The target here is a TlpA family protein disulfide reductase from Sphingobacterium sp. SGL-16, possibly a single domain of the full protein. Proteins of this family typically have a thioredoxin-like fold with a Cys-X-X-Cys redox motif.

Target sequence: MNHVRYSQILLDFWASWCGPCRKENPHVVAAYNTFKDKGFTVFGVSLDRDSQKEAWIKAIKDDGLDQWTHVSDLKFWSNEAALKYGVTGIPQNYLIDPSGKIIAKNLRGEQLHKTLEALLK

The binder is a nanobody, and residues in both chains are numbered straight along the sequence shown, not by an antibody scheme.

Starting binder: QVQLQESGGGLVQPGGSLRLSCAASGRTFNAIEYSWFRQAPGKEREFVATAELSDGRTFYADSVQGRFTVSRDNAKNTVYLQMNSLKPEDTAVYYCAILLSTSDDELKLYWGQGTQVTVSS

Predicted starting complex, target first:
């Protein structure tokens, strides 16, 4: 089991209270498991509010997301990362290369898998 | 498209009260919640309060807990923010926002134009 630098990172904006996000999470887990050994990882940013911190932690476990890094400032739609990336709807994601360049966005379901397959042979 | 109209802002002395209204029109049938945010000069927009439509839960930022009350009138598609014990630091433009389920795969936040609240001795 080699620890390598990541070549692709999915910056994933979601929340425990977001039904469509929870529906997408199994697809993200499947992509992670398929491509994690090819330099792919996920970085989760949650738009949960402070009063929902426990729900956020439970959702990570319930949806099988505890294999990658999760952060939240617990500021709901005022989340600093969400504001920086102009996120006004979730789920939303950005595929980021090693230089920090956004090379794809809003990858869901089968499109997420197909995009990673093309990029990470 | 959804449209939000805020009203009720104005100038008030410290310790005073104001009631803000936000009337929603247009495509509101998939509304999930209403929220209030505020933006003071030179600061980023911050969360104030939320009223959830399905179960009536409310959430408040720590800075307004116990002083502000959010409520709603579903028949009129209107949400209110009762602001009591106002302080100079509550001075801001107050924005109403509505969270809609706009597709099977997205929850999206839409903003009003804002109403000015000024608390000054």
């Amino acid at each position: 089991m080699n620890h390598v630098r990541y070549s692709q990172i999915l910056l994933d904006f979601w929340a425990s209270w977001c039904g469509p996000c929870r529906k997408e999470n199994p697809h993200v887990v499947a992509a992670y498991n398929t491509f994690k050994d090819k330099g792919f990882t996920v970085f989760g940013v949650s738009l949960d509010r402070d009063s929902q911190k426990e729900a956020w932690i439970k959702a990570i476990k319930d949806d099988g997301l505890d294999q990658w890094t999760h952060v939240s400032d617990l500021k709901f739609w005022s989340n600093e990362a969400a504001l920086k990336y102009g996120v006004t709807g979730i789920p939303q994601n950005y595929l980021i290369d090693p230089s920090g360049k956004i090379i794809a966005k809003n990858l869901r379901g089968e499109q997420l898998h197909k995009t990673l397959e093309a990029l990470l042979k | 498209q959804v449209q939000l109209q805020e009203s009720g802002g104005g100038l008030v002395q410290p310790g005073g009260s104001l009631r803000l209204s936000c009337a929603a029109s247009g495509r509101t049938f998939n509304a999930i919640e209403y929220s209030w945010f505020r933006q003071a000069p030179g600061k980023e927009r911050e969360f104030v309060a939320t009223a959830e439509l399905s179960d009536g839960r409310t959430f408040y930022a720590d800075s307004v807990q116990g002083r502000f009350t959010v409520s709603r009138d579903n028949a009129k598609n209107t949400v209110y923010l009762q602001m009591n014990s106002l302080k100079p630091e509550d001075t801001a433009v107050y924005y109403c926002a509505i969270l809609l389920s706009t597709s099977d795969d997205e929850l999206k936040l839409y903003w009003g134009q804002g109403t000015q609240v000024t608390v000054s001795s």

The site on the target has three neighbouring parts. One is the motif region, with Trp17, Cys18, Gly19 and Pro20. The next is the loop Thr88, Gly89, Ile90 and Pro91, with Arg108 nearby. The third is an edge formed by Arg49, Asp50, Phe76 and Trp77. The binder's CDR3 covers the first two, while Glu33, Phe47 and Phe59 face the edge. All structures and all shifts in binding described here come from computation; no experiment has confirmed them. Try to guess each answer before reading on.

In the starting binder, Asp104 makes no lasting contact with the target, while Lys108 hydrogen-bonds to target Thr88 and rests against Gly89. What does D104S/K108R do to the predicted affinity for the target? It raises it, so both swaps are carried into the current lead. Arg108 repeats the lysine's contacts, and the backbone of Ser104 now hydrogen-bonds to target Arg108. Glu106 loses its packing on Gly89. That new bond may help, but the two swaps are not separated.

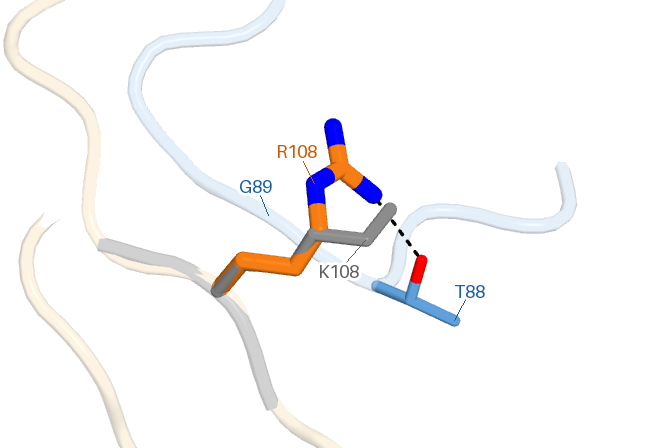
Close-up of K108R beside target residues Thr88 and Gly89, with the old side chain in gray, the new one in orange and the target in blue. Dashes in these pictures mark polar contacts in a single prediction; the text counts only contacts that most of the models share.

Leu107 sits against target Trp17, Cys18 and Pro20, and its backbone pairs with that of Ile90. Glu33, in CDR1, lies near Arg49 and Phe76 with only slight contact. Is E33G/L107S expected to increase the affinity of the binder for the target? No; a large decrease is predicted, and the lead stays as it was. The model finds no reliable placement for this variant, so there are no new contacts to read. Serine is smaller and more polar than leucine, a likely poor match for a greasy pocket, though the glycine swap may contribute.

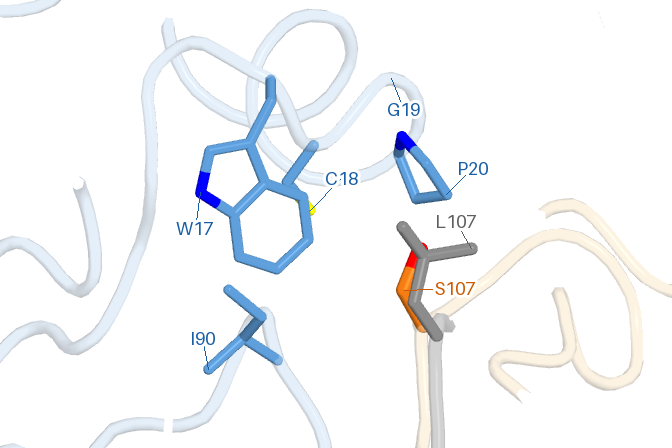
Close-up of L107S with target residues Trp17, Cys18, Gly19, Pro20 and Ile90.

Now the same serine comes with a different partner. Arg108 in the lead hydrogen-bonds to Thr88 and packs on Gly89, next door to Leu107 in its pocket. Would you expect L107S/R108K to help this binder engage the target? No, the prediction is that it strongly hinders engagement, and the lead is kept. Again no dependable pose emerges. Lysine keeps the positive charge and already served at 108 in the starting binder, so the polar serine is the likelier culprit, though this pair alone cannot prove it.

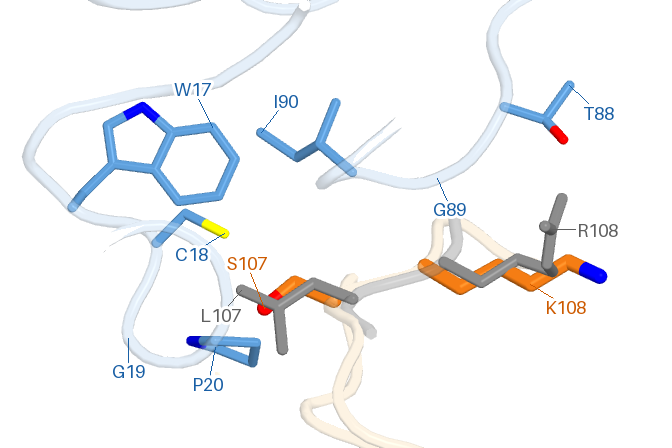
Close-up of L107S and R108K with target residues Trp17, Cys18, Gly19, Pro20, Thr88, Gly89 and Ile90.

What if position 107 stays greasy? L107I is a lone swap, replacing the leucine that touches Trp17, Cys18 and Pro20. Does it render the binder less effective at binding the target? Yes, much less effective by prediction, and the lead does not change. The model cannot settle on a pose. Isoleucine is about as large and as nonpolar as leucine, so lost greasiness is not the answer; the different branching of the side chain may be.

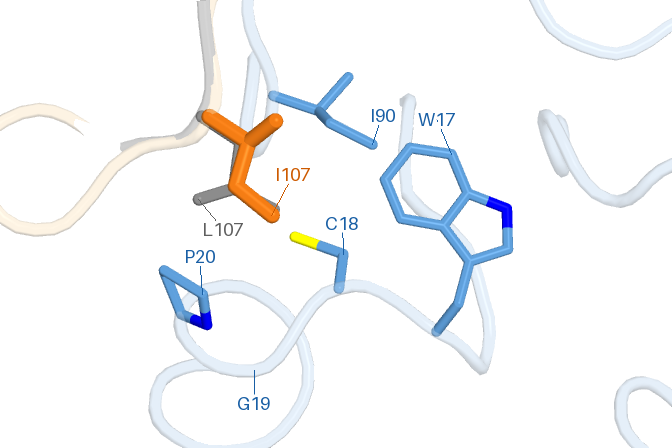
Close-up of L107I with target residues Trp17, Cys18, Gly19, Pro20 and Ile90.

Leu99, also in CDR3, packs against target Trp17 and Trp77, so it shares Trp17 with Leu107. Would L99I/L107G tighten or loosen the grip on the target? Loosen it, and by a wide margin, according to the prediction; the lead holds. No trustworthy pose comes out. Glycine has no side chain to offer Trp17, Cys18 and Pro20, which probably matters, but the variant cannot say what L99I does alone.

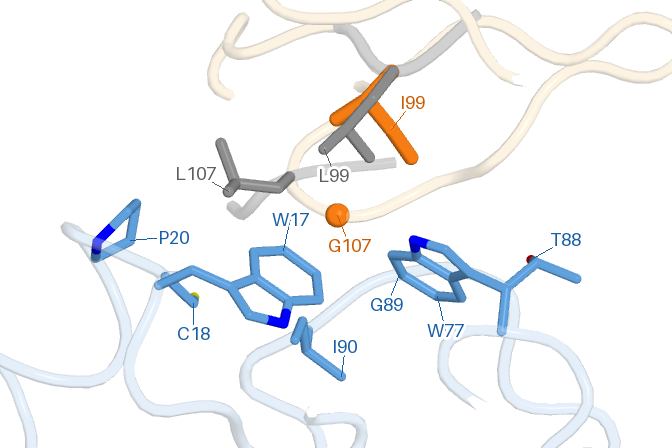
L99I and L107G laid onto the earlier design's pose, with target residues Trp17, Cys18, Pro20, Trp77, Thr88, Gly89 and Ile90.

Moving to CDR2, Thr50 lies close to target Arg49 and Phe76 but makes little contact with either. What does T50W do to the predicted affinity for the target? It lowers it sharply, and the swap is dropped. Trp50 does pack on Arg49, yet Phe47 loses its packing on Phe76 and Phe59 loses its hold on Arg49. A plausible reading is that the bulky ring crowds its aromatic neighbours, costing more than it brings.

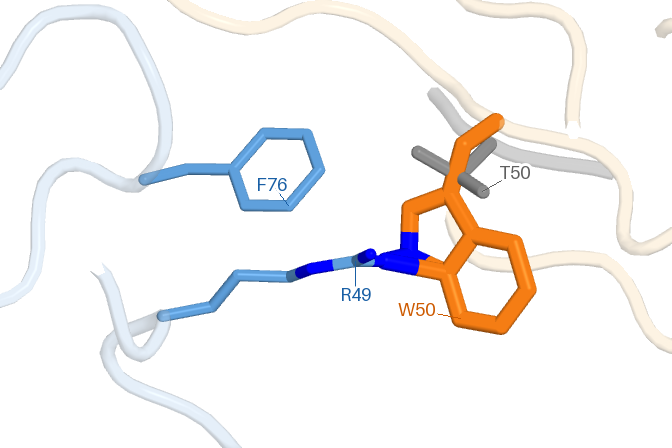
Close-up of T50W with target residues Arg49 and Phe76.

Glu106 in the current lead only grazes Pro20, Ile90, Pro91 and Arg108 of the target. Is E106I expected to increase the affinity of the binder for the target? Yes, an increase is predicted, and Ile106 joins the lead. The new side chain packs on Gly89 and Ile90, even as neighbouring Asp105 gives up a salt bridge with Lys23. A nonpolar residue probably suits this patch better than a charged one.

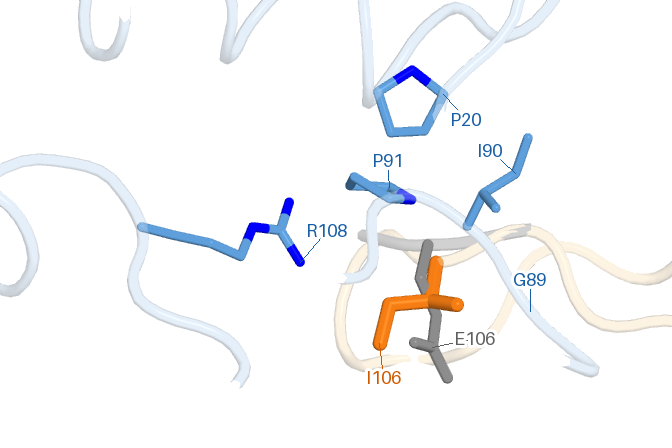
Close-up of E106I with target residues Pro20, Gly89, Ile90, Pro91 and Arg108.

Leu109 packs on target Trp77, and its backbone pairs with that of Thr88; Leu107 is still in its pocket. Would you expect L107I/L109P to help this binder engage the target? No, it is predicted to hinder engagement badly, so the lead is unchanged. Ile107 keeps Trp17, Pro20 and the backbone bond to Ile90 but loses Cys18. Pro109 keeps Trp77 but loses the bond to Thr88, while Arg108 gains packing on Thr88. These modest changes do not explain so large a drop, and the pair hides which swap is to blame.

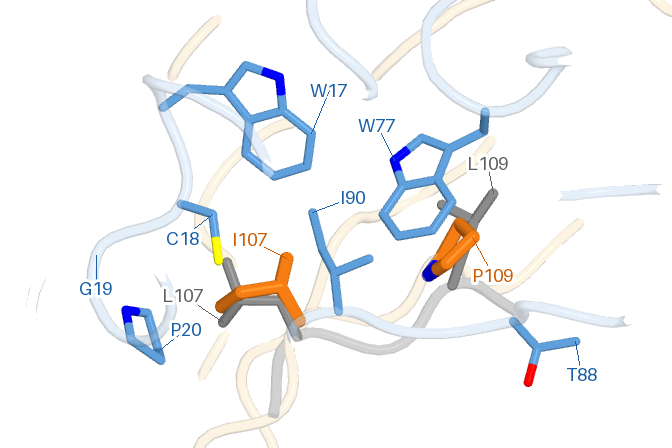
Close-up of L107I and L109P with target residues Trp17, Cys18, Gly19, Pro20, Trp77, Thr88 and Ile90.

Phe59 packs on target Arg49, far along the interface from Leu107 and its pocket. Does F59L/L107I render the binder less effective at binding the target? Yes, far less effective in the prediction, and neither swap is kept. Ile107 holds every contact the leucine had, but Leu59 turns to Ser51. Phe47 loses Arg49 and Phe76, and Thr50 loses its hydrogen bond to Arg49. Losing an aromatic ring at 59 may loosen this edge, although L107I is present too.

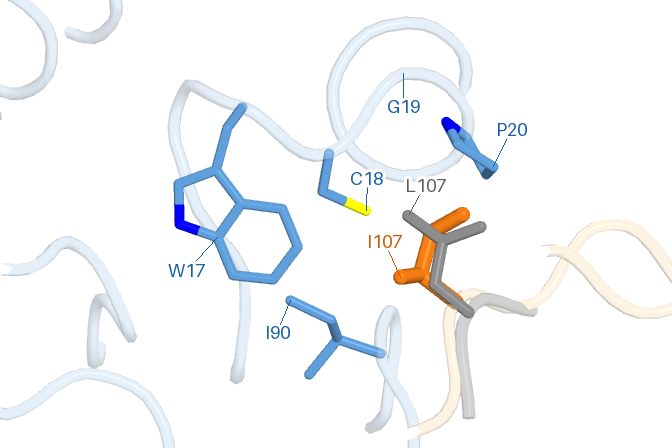
Close-up of L107I with target residues Trp17, Cys18, Gly19, Pro20 and Ile90.

L107I now returns by itself, this time on a lead that carries Ile106. Leu107 still touches Trp17, Cys18 and Pro20 and pairs with Ile90. Would the swap tighten or loosen the grip on the target? Loosen it greatly, the prediction says, and leucine stays. Ile107 keeps Trp17, Pro20 and the backbone bond but not Cys18. At the far edge, Phe47 and Thr50 both lose contact with Arg49, and Asp62 is no longer close to the like-charged Asp50. The pocket seems to care about side-chain shape as well as greasiness.

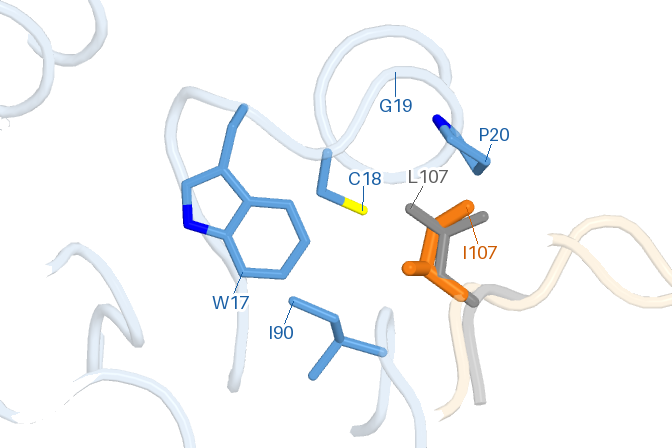
Close-up of L107I on the later lead, with target residues Trp17, Cys18, Gly19, Pro20 and Ile90.

Asp105 packs on target Pro20, and its backbone hydrogen-bonds to Arg108. What does D105E do to the predicted affinity for the target? It lowers it, so aspartate remains. Glu105 still packs on Pro20, but the backbone bond to Arg108 is gone. The charge is the same, so the longer side chain is the likely source of trouble, perhaps by shifting the loop.

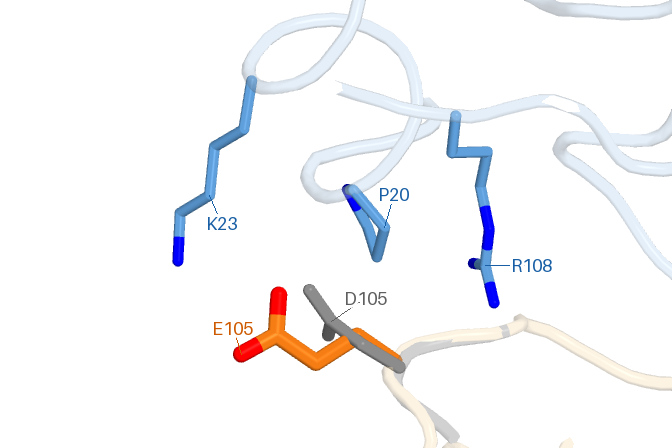
Close-up of D105E with target residues Pro20, Lys23 and Arg108.

Ser103 has no lasting contact with the target, while Leu109 packs on Trp77 and pairs through its backbone with Thr88. Is S103P/L109P expected to increase the affinity of the binder for the target? Yes, an increase is predicted, and both prolines enter the lead. Pro109 keeps Trp77 but gives up the backbone bond. In exchange, the side chain of Arg108 bonds to the backbone of Thr88 and packs on that residue, and Trp111 packs on Trp77. Proline is rigid, which may help hold the loop in place, but the two swaps cannot be credited separately.

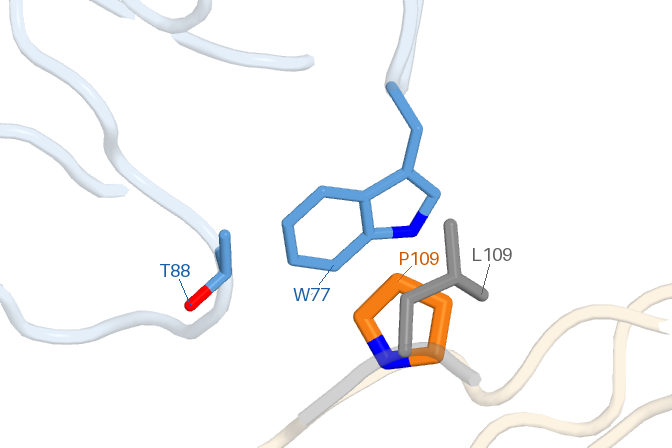
Close-up of L109P with target residues Trp77 and Thr88.

Phe59 packs on target Arg49, and Ile106 packs on Gly89 and Ile90. Would you expect F59Y/I106V to help this binder engage the target? No, predicted engagement seems about the same, and the lead stays put. Tyr59 and Val106 make the same contacts as the residues they replace. That fits the chemistry: one aromatic ring stands in for another, and one branched nonpolar side chain for another.

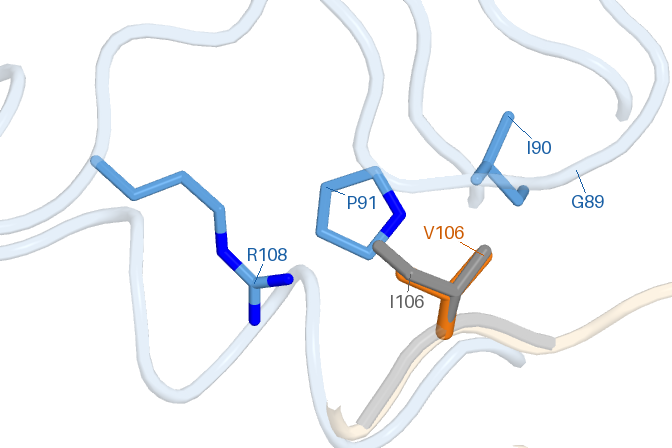
Close-up of I106V with target residues Gly89, Ile90, Pro91 and Arg108.

Valine comes back at 106, now beside a change to Leu107, the residue against Trp17, Cys18 and Pro20. Ile106 still covers Gly89 and Ile90. Does I106V/L107G render the binder less effective at binding the target? Yes, drastically less effective by prediction, and the lead survives. No reliable pose is found. Since valine is tolerated in the previous variant, the missing side chain at 107 is the more likely cause.

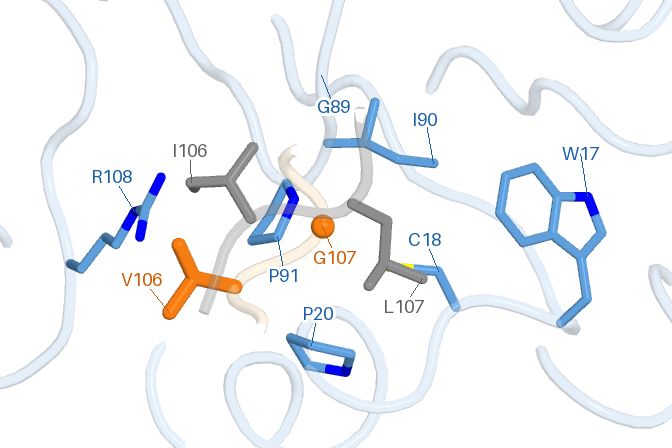
Close-up of I106V and L107G with target residues Trp17, Cys18, Pro20, Gly89, Ile90, Pro91 and Arg108.

Asp105 packs on target Pro20, and Ile106 beside it packs on Gly89 and Ile90. Would D105G/I106L tighten or loosen the grip on the target? Loosen it, the prediction suggests, so the lead is kept. Leu106 even adds Pro91 to its contacts, but Gly105 only skims the surface. Arg108 loses its packing on Thr88 and Gly89 and its bond to the Thr88 backbone. Flexible glycine may let the loop drift, though the leucine could share the blame.

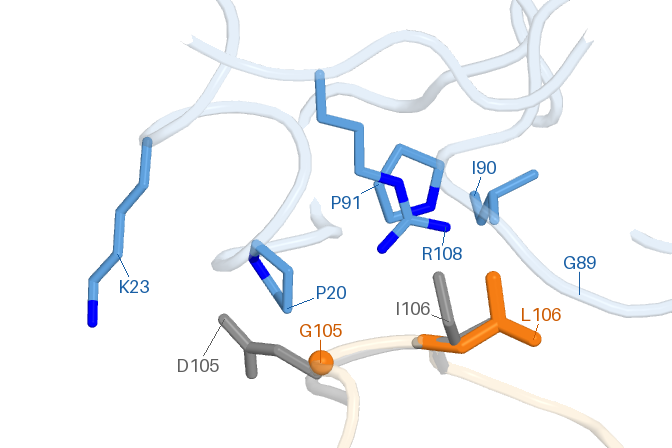
Close-up of D105G and I106L with target residues Pro20, Lys23, Gly89, Ile90, Pro91 and Arg108.

With the same two lead residues in place, both positions now become glycine. What does D105G/I106G do to the predicted affinity for the target? It lowers it, and neither swap is kept. Gly105 and Gly106 merely brush the target, and Arg108 loses its bond to the Thr88 backbone. Two side chains that packed on the target are gone, which probably explains the loss, but their shares cannot be told apart.

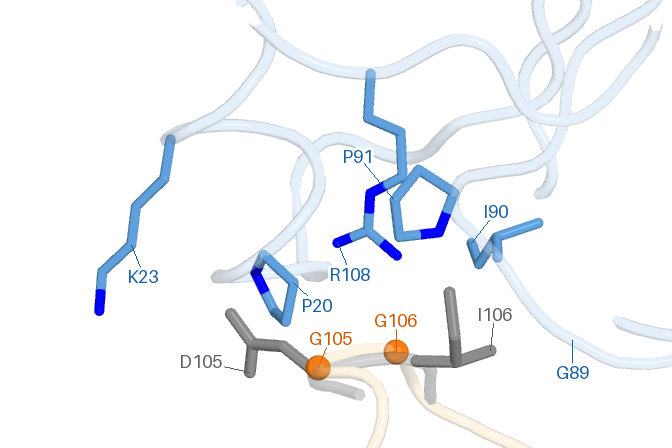
Close-up of D105G and I106G with target residues Pro20, Lys23, Gly89, Ile90, Pro91 and Arg108.

The best design overall is therefore the lead carrying S103P, D104S, E106I, K108R and L109P, and it is predicted to bind far better than the starting binder.

Final binder: QVQLQESGGGLVQPGGSLRLSCAASGRTFNAIEYSWFRQAPGKEREFVATAELSDGRTFYADSVQGRFTVSRDNAKNTVYLQMNSLKPEDTAVYYCAILLSTPSDILRPYWGQGTQVTVSS

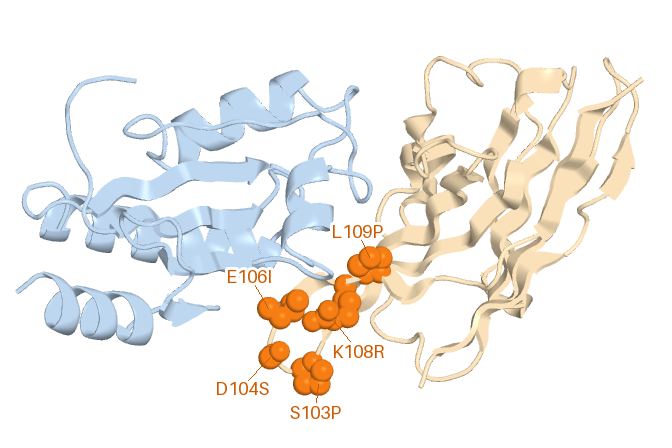
The whole final complex, with the target in pale blue, the binder in pale orange and the side chains that differ from the start as orange spheres.

So what does this target want from a binder? Above all, the predictions favor leucine at 107, set against Trp17, Cys18 and Pro20. Isoleucine alone is predicted to cost a great deal there, and every variant with serine or glycine at 107 also falls far behind. At 106 they favor a branched nonpolar residue over glutamate for Gly89 and Ile90; valine looks about as good as isoleucine when paired with F59Y. At 105 they favor aspartate over the longer glutamate, and glycine appears only in variants that lose ground.

At 108, a positively charged side chain suits Thr88 and Gly89. Arginine is in the best design, but its edge over lysine is never isolated. Proline at 109 still packs on Trp77 and does well alongside S103P, though not alongside L107I. At the Arg49 edge, an aromatic residue at 59 looks sensible, and a bulky tryptophan at 50 is best avoided. Glu33, which forms a salt bridge with Arg49 in the final model, and Leu99, which packs on Trp17 and Trp77, are reasonable to keep, but neither is tested apart from a change at 107.